# Fitting an antibody to thioredoxin domain-containing protein 17

How does an antibody hold a surface that mixes acidic side chains, exposed backbone and hydrophobic patches? This site on thioredoxin domain-containing protein 17 from Hexacorallia presents all three, and any polar group buried there needs a partner to replace the water it loses.

Target sequence: MAAEQKPTQLQVEGLQNLETTIQENADEKRKFVMFIGAIDETGDSWCPDCRDAEPVVEKGLNSAPSDSVFILVVVGDRPTWKDPNNEFRTGKYKLTGIPTLVEIGTQKRLGPDECKKQDLVDMFFKD

Starting antibody Fv: VH: QVQLQQSGPRLVRPSQTLSLTCAISGDSVTNTRRAWSWIRQSPSRGLEWLGRTYYEDRWNNDYAVSVKSRITVNPDTSRNQFTLQLNSVTPEDTALYYCARMPKGLISRRILYWGQGTLVTVSS VL: QSALTQPASVSGSPGQSITISCTGTSSDIGRYDFVSWYQQHPDKAPKVLLYDVSFRASGVSSRFSGSKSGNTASLTISGLQAEDQADYHCSSYTSSDQWVFGGGTKLTVL

The two are predicted to dock like this:
């Protein structure tokens, strides 16, 4: 069996940049967004739930269509995320925790505890 | 602080197996958010990623196409280290060999922690 | 031959800006925001400068910046200094789970 290509991966910071990135990708492509606390050059997010979810989501991405787009959204460092006026808390996404997975154009959404459950994450990317 | 300490012979004869070890301190080889890689550098080919090992339900490997038939990268969990075995070496395998810690895939940022390097000469 | 294409050499004078290109394909640089840049002085291991296209590693001067457009990533060094004379390598992740490097660029500061 030939190796399947992984989804396109894009990285953004900020709500405006996320919306621009969504608009720049064709409507018919499935677009998955993971909201995550900032990751430093060592590869560690300050967020323990994000660190715990990482291997589960990484494995789950094997179920995603190769022509889909995976958008990693950095919501900020810990002080920025904990600010109740953070744009990802008050804006259209209404995040209450990280990591959060959403599929653009659908109601599909996994919160921090669900992102640690392999079966849920696999289903999220598949259908 | 993560440290990677390399060891192994610096001279290997053609047709033999090149074997190197990378000992890890400040992290675990079983860390499910990391992959453990070997990279080499030669004047003729520059930097080349050779392969990696990582844990995801079981130990997994990815190998560079150019060496896939000759390479094995293995963890050693009891000693917290990982090894490179490169079979049937030729003088073209003469290079400076680095071990490295890498993120696994699409979520983590792409930062390498490099060992100091081991110059391995393949010669009669 | 390298999977990513870099110019073999570039040169500049102190105080100038220079740009080093790294061209891949739609299966690597065009698909993933995982371009990294490394600086290597003679007889030293490579040192990471930038990761994920444009993020600077800790302690790296803001004179170093990164960007990409399509299948080409760029490293720009502004305010060129003598200590910037080194080899510069790019790398990317590929859709077939390979990590690939450019052939390297020798920067000469004249």

All structures here are computed, and each mutation's effect is deduced from the predicted interface rather than measured.

HC and LC mark residues of the antibody's heavy and light chains, and residues without a prefix belong to the target. Numbering is sequential along each chain. Each step is compared with the reference, the best design so far.

## Step 1

What does HC N60Y do to the starting design?

It is expected to enhance affinity and becomes the reference. Neither asparagine nor tyrosine holds a lasting target contact at this CDR-H2 position. Elsewhere, HC Arg33 gains a salt bridge to Glu54 and escapes a repulsive approach to Arg51, while HC Asp57 loses its bridge to Lys59. The benefit appears indirect.

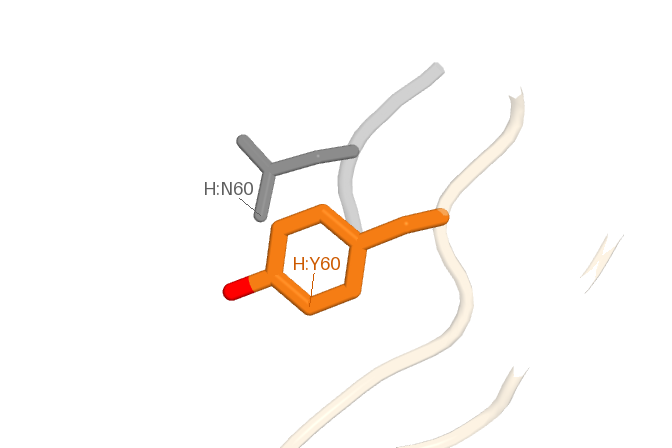
HC N60Y, with the old side chain gray and the new one orange; target residues, blue in close-ups, are too distant to appear here. Throughout, dashed lines are the polar contacts of just the one model drawn; only those that persist from model to model count as bonds in the text.

## Step 2

How do HC G105N, LC Y32S and LC F34Y fare together?

They are expected to reduce affinity sharply. LC Tyr34 adds a hydrogen bond to Gln9, but LC Ser32 gives up the ring that rested against that residue. HC Asn105, like the glycine, only grazes Glu54 and Glu58. The loss cannot be assigned to any one mutation.

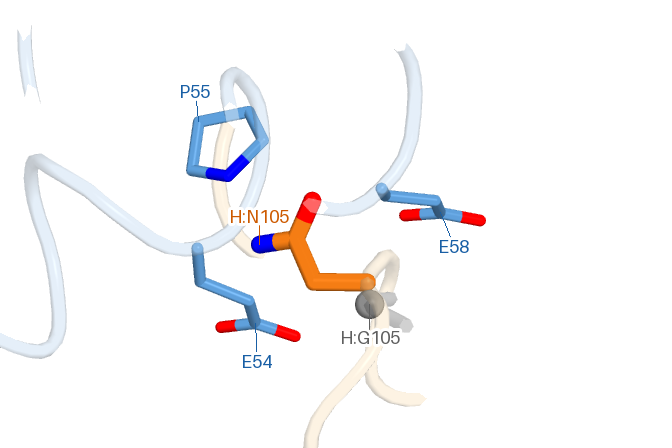
HC G105N beside Glu54, Pro55 and Glu58.

## Step 3

What follows from adding a methyl group with HC G105A?

The mutation is expected to reduce affinity. Glycine lightly brushes Glu54 and Glu58, and alanine brushes only Glu54, so the contacts explain little. CDR-H3 may need a backbone shape that glycine adopts more easily.

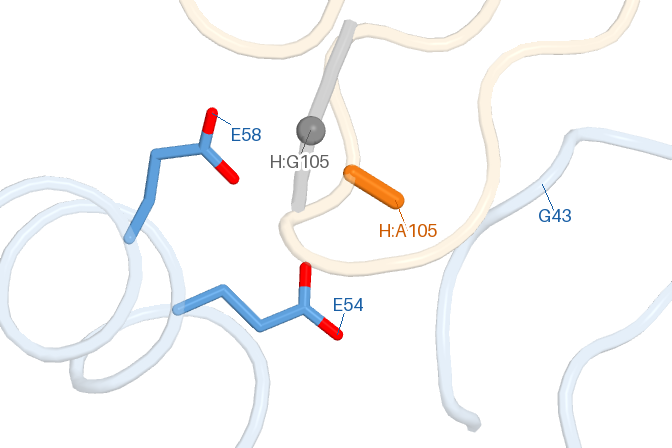
HC G105A with Gly43, Glu54 and Glu58.

## Step 4

What is the effect of HC R34H in CDR-H1?

A large reduction in affinity is expected. HC Arg34 forms a salt bridge with Asp44 and a hydrogen bond to the Thr42 backbone, whereas histidine scarcely reaches Asp44. This target loop probably calls for arginine's length and charge, which the shorter, mostly neutral histidine lacks.

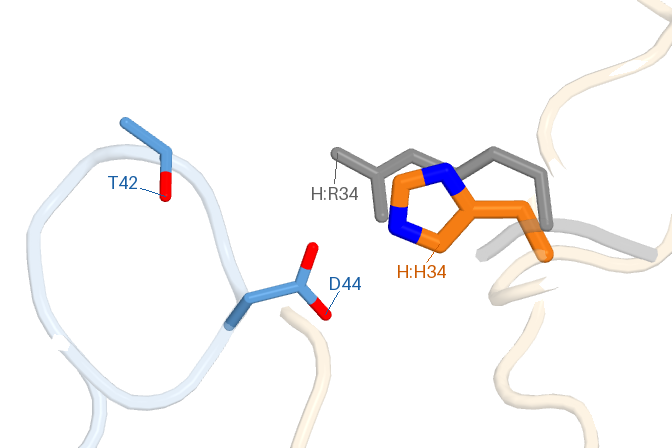
HC R34H next to Thr42 and Asp44.

## Step 5

How does HC G105R compare with the reference?

It is expected to reduce affinity. Arginine lies against Glu58, which glycine only skimmed, but forms no salt bridge. Since small and large replacements both fall short, the backbone freedom of glycine seems to matter more than the nearby negative charge.

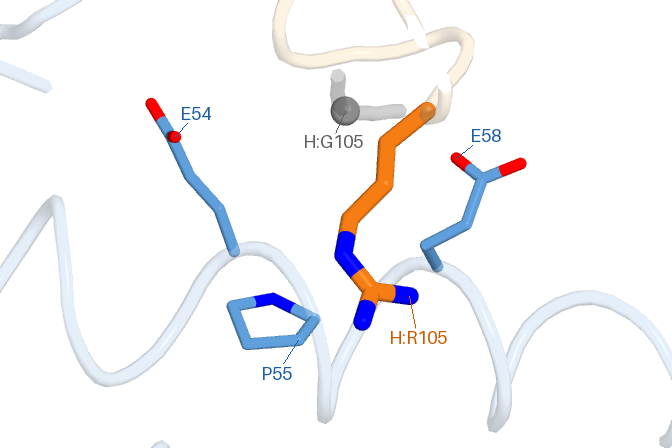
HC G105R near Glu54, Pro55 and Glu58.

## Step 6

What happens with HC L106K?

This mutation is expected to reduce affinity greatly. Leucine nestles against Val57, Glu58 and Phe70, while its backbone hydrogen-bonds to Glu54 and Glu58. Lysine keeps only the Glu58 contacts. A long, charged side chain is probably costly to accommodate in this partly hydrophobic spot.

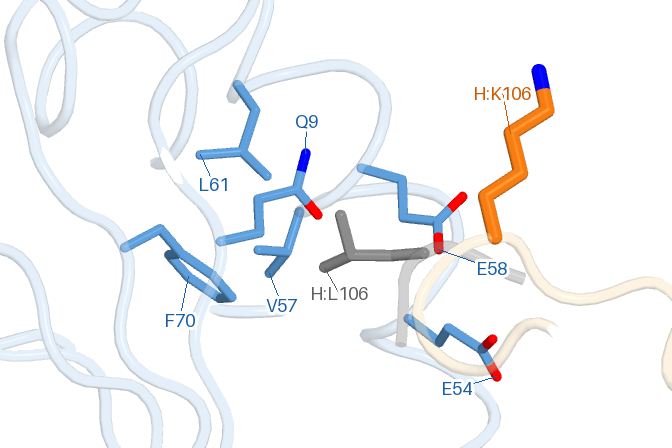
HC L106K among Glu54, Val57, Glu58, Leu61 and Phe70.

## Step 7

What comes of combining LC R31S, LC D33Q and LC Y93V?

Affinity is expected to fall steeply. LC Ser31 retains backbone pairing with Gln9 but loses the arginine's hydrogen bonds to the Lys6 and Ser66 backbones. LC Gln33 lacks the aspartate's bonds to Gln9 and Gln11, and LC Val93 drops a faint Lys6 contact. Together they appear to loosen CDR-L1 from the target strand.

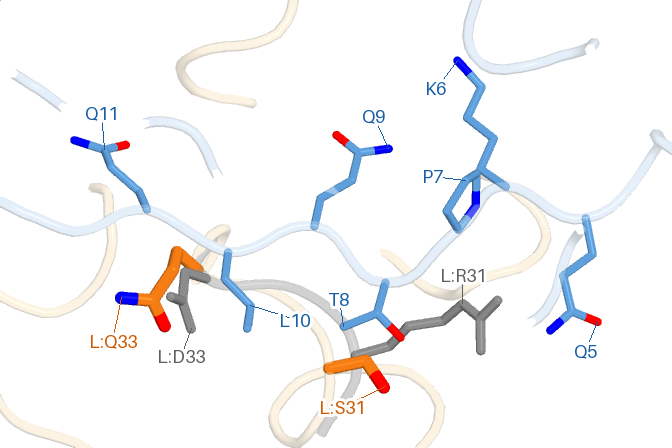
LC R31S and LC D33Q along the target segment from Gln5 to Gln11.

## Step 8

Where do HC R33E, HC P103Q and LC R31W lead?

The set is expected to reduce affinity severely, and the antibody shifts on the target. HC Arg33 bridges Asp44 and Glu54, whereas glutamate puts negative charge near Glu54 and Glu58. LC Trp31 keeps none of the arginine's contacts. HC Gln103 gains hydrogen bonds to Gly43 and Asp44, but repulsion and lost anchoring plausibly outweigh them.

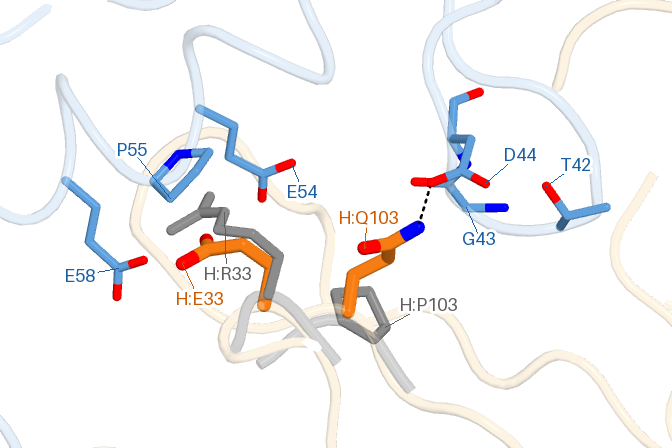
HC R33E and HC P103Q near Gly43, Asp44, Glu54 and Glu58, with the old binder overlaid on the new pose.

## Step 9

How does the design respond to HC R110P, LC D33S and LC D97N?

Expected affinity drops substantially. Proline cannot donate the hydrogen bonds that HC Arg110 makes to the Asp40 and Glu41 backbones. LC Ser33 preserves the bonds to Gln9 and Gln11, and LC Asn97 loses only a marginal Lys6 contact. Proline is thus the likeliest cause, although it is not tested alone.

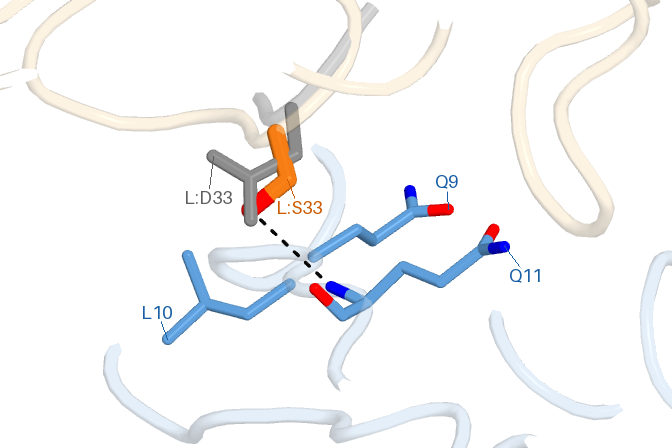
LC D33S beside Gln9, Leu10 and Gln11.

## Step 10

What do HC R33L, HC R34N and HC G105A do jointly?

They are expected to reduce affinity markedly. HC Leu33 still touches Arg51, but the arginine's salt bridges to Asp44 and Glu54 vanish, and HC Asn34 lets go of Thr42 and Asp44. HC Ala105 leans on Glu58. The result agrees with steps 3 and 4 but leaves the cost of HC R33L unresolved.

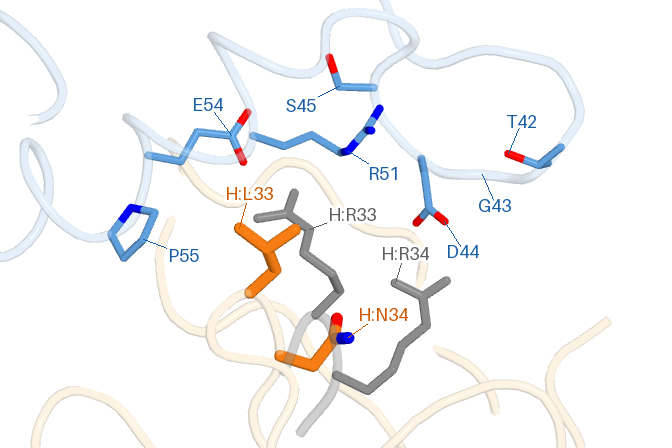
HC R33L and HC R34N with Thr42, Asp44, Arg51 and Glu54.

## Step 11

What is the outcome of HC R109E, HC R110L and LC Y51T?

Much lower affinity is expected. The charge reversal removes the salt bridge from HC Arg109 to Glu58. HC Leu110 trades hydrogen bonds to the Asp40 and Glu41 backbones for contact with Ile39, and LC Thr51 misses Glu41, which the tyrosine reached. The added hydrophobic contact seems a poor substitute for these interactions.

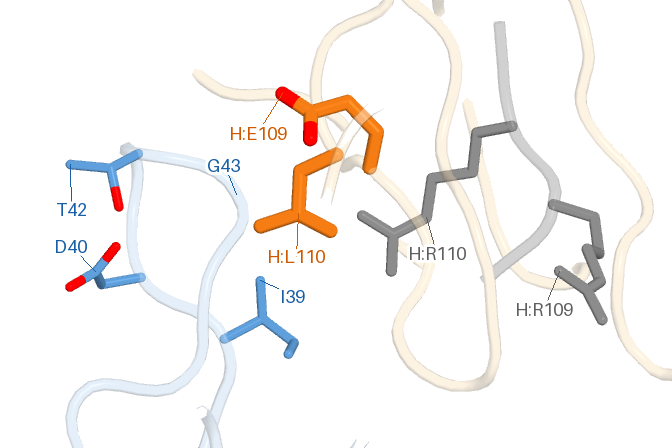
HC R110L and HC R109E near Ile39, Asp40, Thr42 and Gly43, with the old binder overlaid on the new pose.

## Step 12

What does HC P103H bring?

It is expected to leave affinity about unchanged, so the reference still carries only HC N60Y. Proline sits against Thr42 and Gly43, while histidine touches Gly43 and hydrogen-bonds to Glu54 and the Thr42 backbone. These bonds may merely repay the cost of removing water from polar groups.

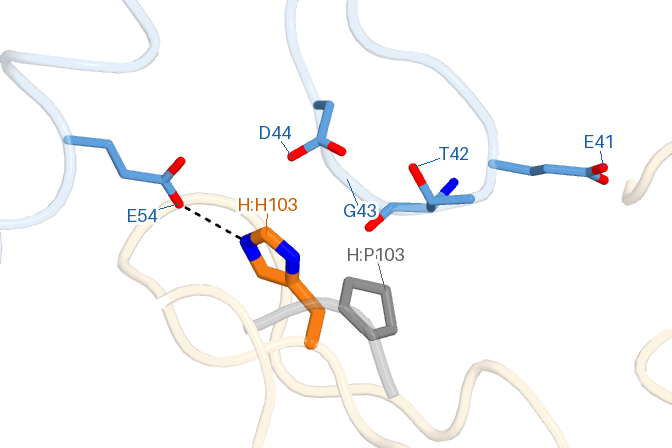
HC P103H with Thr42, Gly43 and Glu54.

## Step 13

How do HC L112R, LC Y32R and LC A57Y perform?

The combination is expected to reduce affinity. HC Arg112 loses the leucine's contact with Thr42, and LC Tyr57 loses a slight touch on Glu41, to which LC Ser58 no longer bonds. LC Arg32 replaces ring contact at Gln9 with hydrogen bonds to Gln9 and the Pro7 backbone, apparently without compensating.

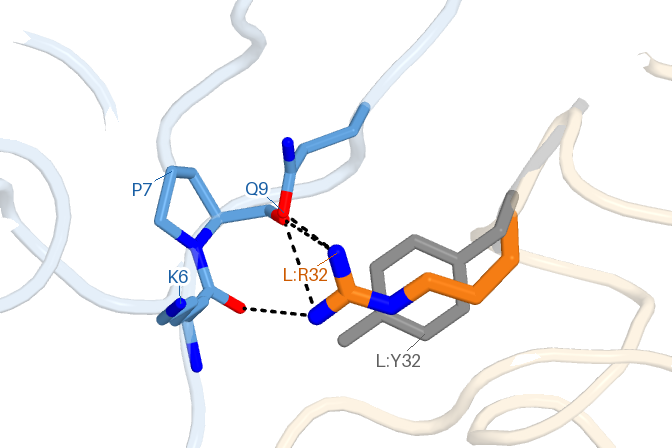
LC Y32R beside Lys6, Pro7 and Gln9.

## Step 14

What results from HC P103T, HC L106S and LC F55E?

Together they are expected to enhance affinity, and all three enter the reference. HC Ser106 gives up Val57 and Phe70 but, unlike lysine, keeps its backbone bonds to both Glu54 and Glu58. HC Thr103 touches Thr42 and Gly43 more lightly than proline, and LC Glu55 loses faint contacts with Gln11 and Glu13.

Meanwhile, HC Ile107 meets Ile36, HC Arg109 hydrogen-bonds to Gln9, and LC Arg31 reaches Pro7. CDR-H3 may settle more comfortably, but no single mutation can take the credit.

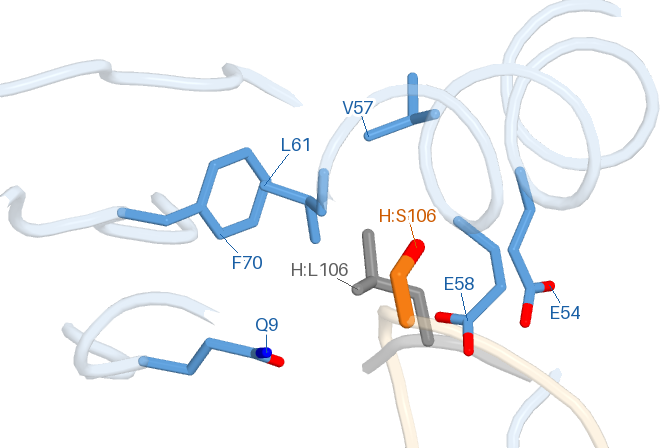
HC L106S among Gln9, Glu54, Val57, Glu58 and Phe70.

## Step 15

How do HC V29L, HC T32S and HC K104P compare with this reference?

Reduced affinity is expected. HC positions 29 and 32 have no persistent target contact before or after, and proline loses only the lysine's glancing contact with Glu58. The contacts offer little explanation, though proline might constrain the loop beside HC Gly105.

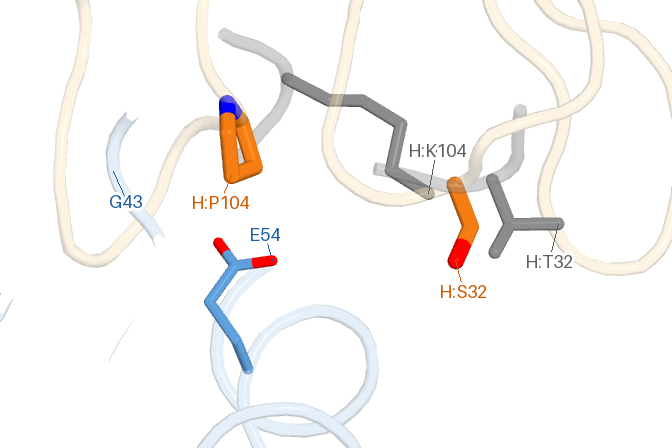
HC K104P and HC T32S with Gly43 and Glu54.

## Step 16

What happens when HC T32S accompanies HC G105N and LC Y32S?

The trio is expected to reduce affinity strongly. HC Gly105 bonds to Glu54 through its backbone, whereas asparagine uses its side chain and also engages Ile39 and Gly43. However, HC Ser106 loses its bond to Glu58, HC Ile107 leaves Ile36, and LC Ser32 lacks the tyrosine's bond to the Lys6 backbone. The asparagine may gain contacts at its neighbors' expense.

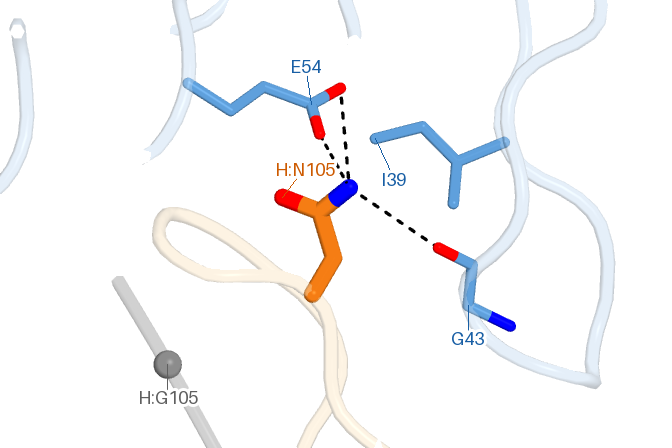
HC G105N near Ile39, Gly43 and Glu54, with the old binder overlaid on the new pose.

## Step 17

What does HC T103I change?

It is expected to reduce affinity, so threonine stays. Isoleucine presses more closely against Thr42, but HC Arg109 loses its bond to Gln9 and LC Arg31 leaves Pro7. Because histidine is tolerated here in step 12, size alone is an unlikely cause; a small repositioning of the loop may be responsible.

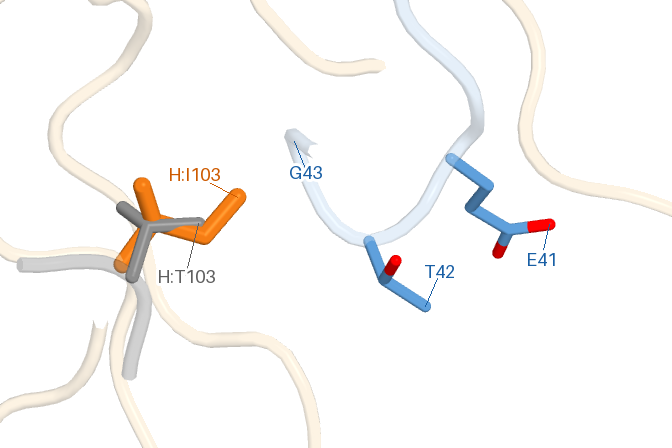
HC T103I beside Glu41, Thr42 and Gly43.

## What the target wants

The best design comes from step 14 and carries HC N60Y, HC P103T, HC L106S and LC F55E. Its interface is confidently predicted, and its expected affinity is far above that of the start.

Final sequence: VH: QVQLQQSGPRLVRPSQTLSLTCAISGDSVTNTRRAWSWIRQSPSRGLEWLGRTYYEDRWYNDYAVSVKSRITVNPDTSRNQFTLQLNSVTPEDTALYYCARMTKGSISRRILYWGQGTLVTVSS VL: QSALTQPASVSGSPGQSITISCTGTSSDIGRYDFVSWYQQHPDKAPKVLLYDVSERASGVSSRFSGSKSGNTASLTISGLQAEDQADYHCSSYTSSDQWVFGGGTKLTVL

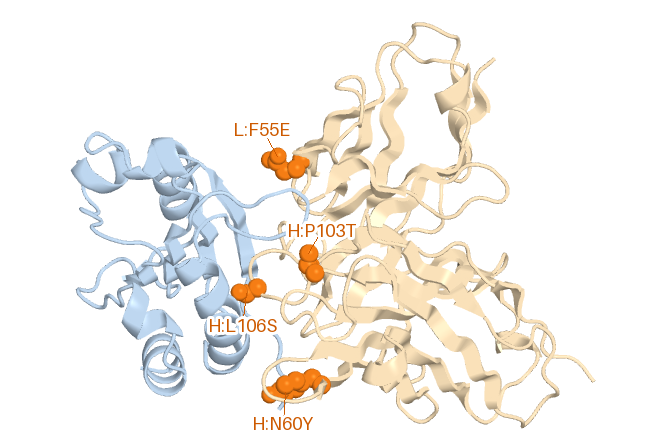
The final complex, with the target pale blue, the binder pale orange and the side chains that differ from the start as orange spheres.

The predictions favor long, positive hydrogen-bond donors facing the acidic loop and helix: HC Arg33 at Asp44 and Glu54, HC Arg34 at Thr42 and Asp44, HC Arg109 at Glu58, and HC Arg110 at the Glu41 backbone. Of these, only HC Arg34 is tested alone.

In CDR-H3, they favor glycine at HC 105 and a residue at HC 106 that preserves backbone bonding to Glu54 and Glu58, as serine does alongside HC Thr103. HC Ile107, never mutated, supplies hydrophobic contact with Ile36, Ile39 and Leu72. Along the target strand, they favor LC Arg31, backbone pairing at LC 33, and aromatic rings at LC 32 and LC 34 against Gln9.

The same predictions argue against adding a side chain at HC 105, placing lysine at HC 106, or shortening or reversing the charge of these arginines. They also give little reward for a new contact that comes with the loss of established ones.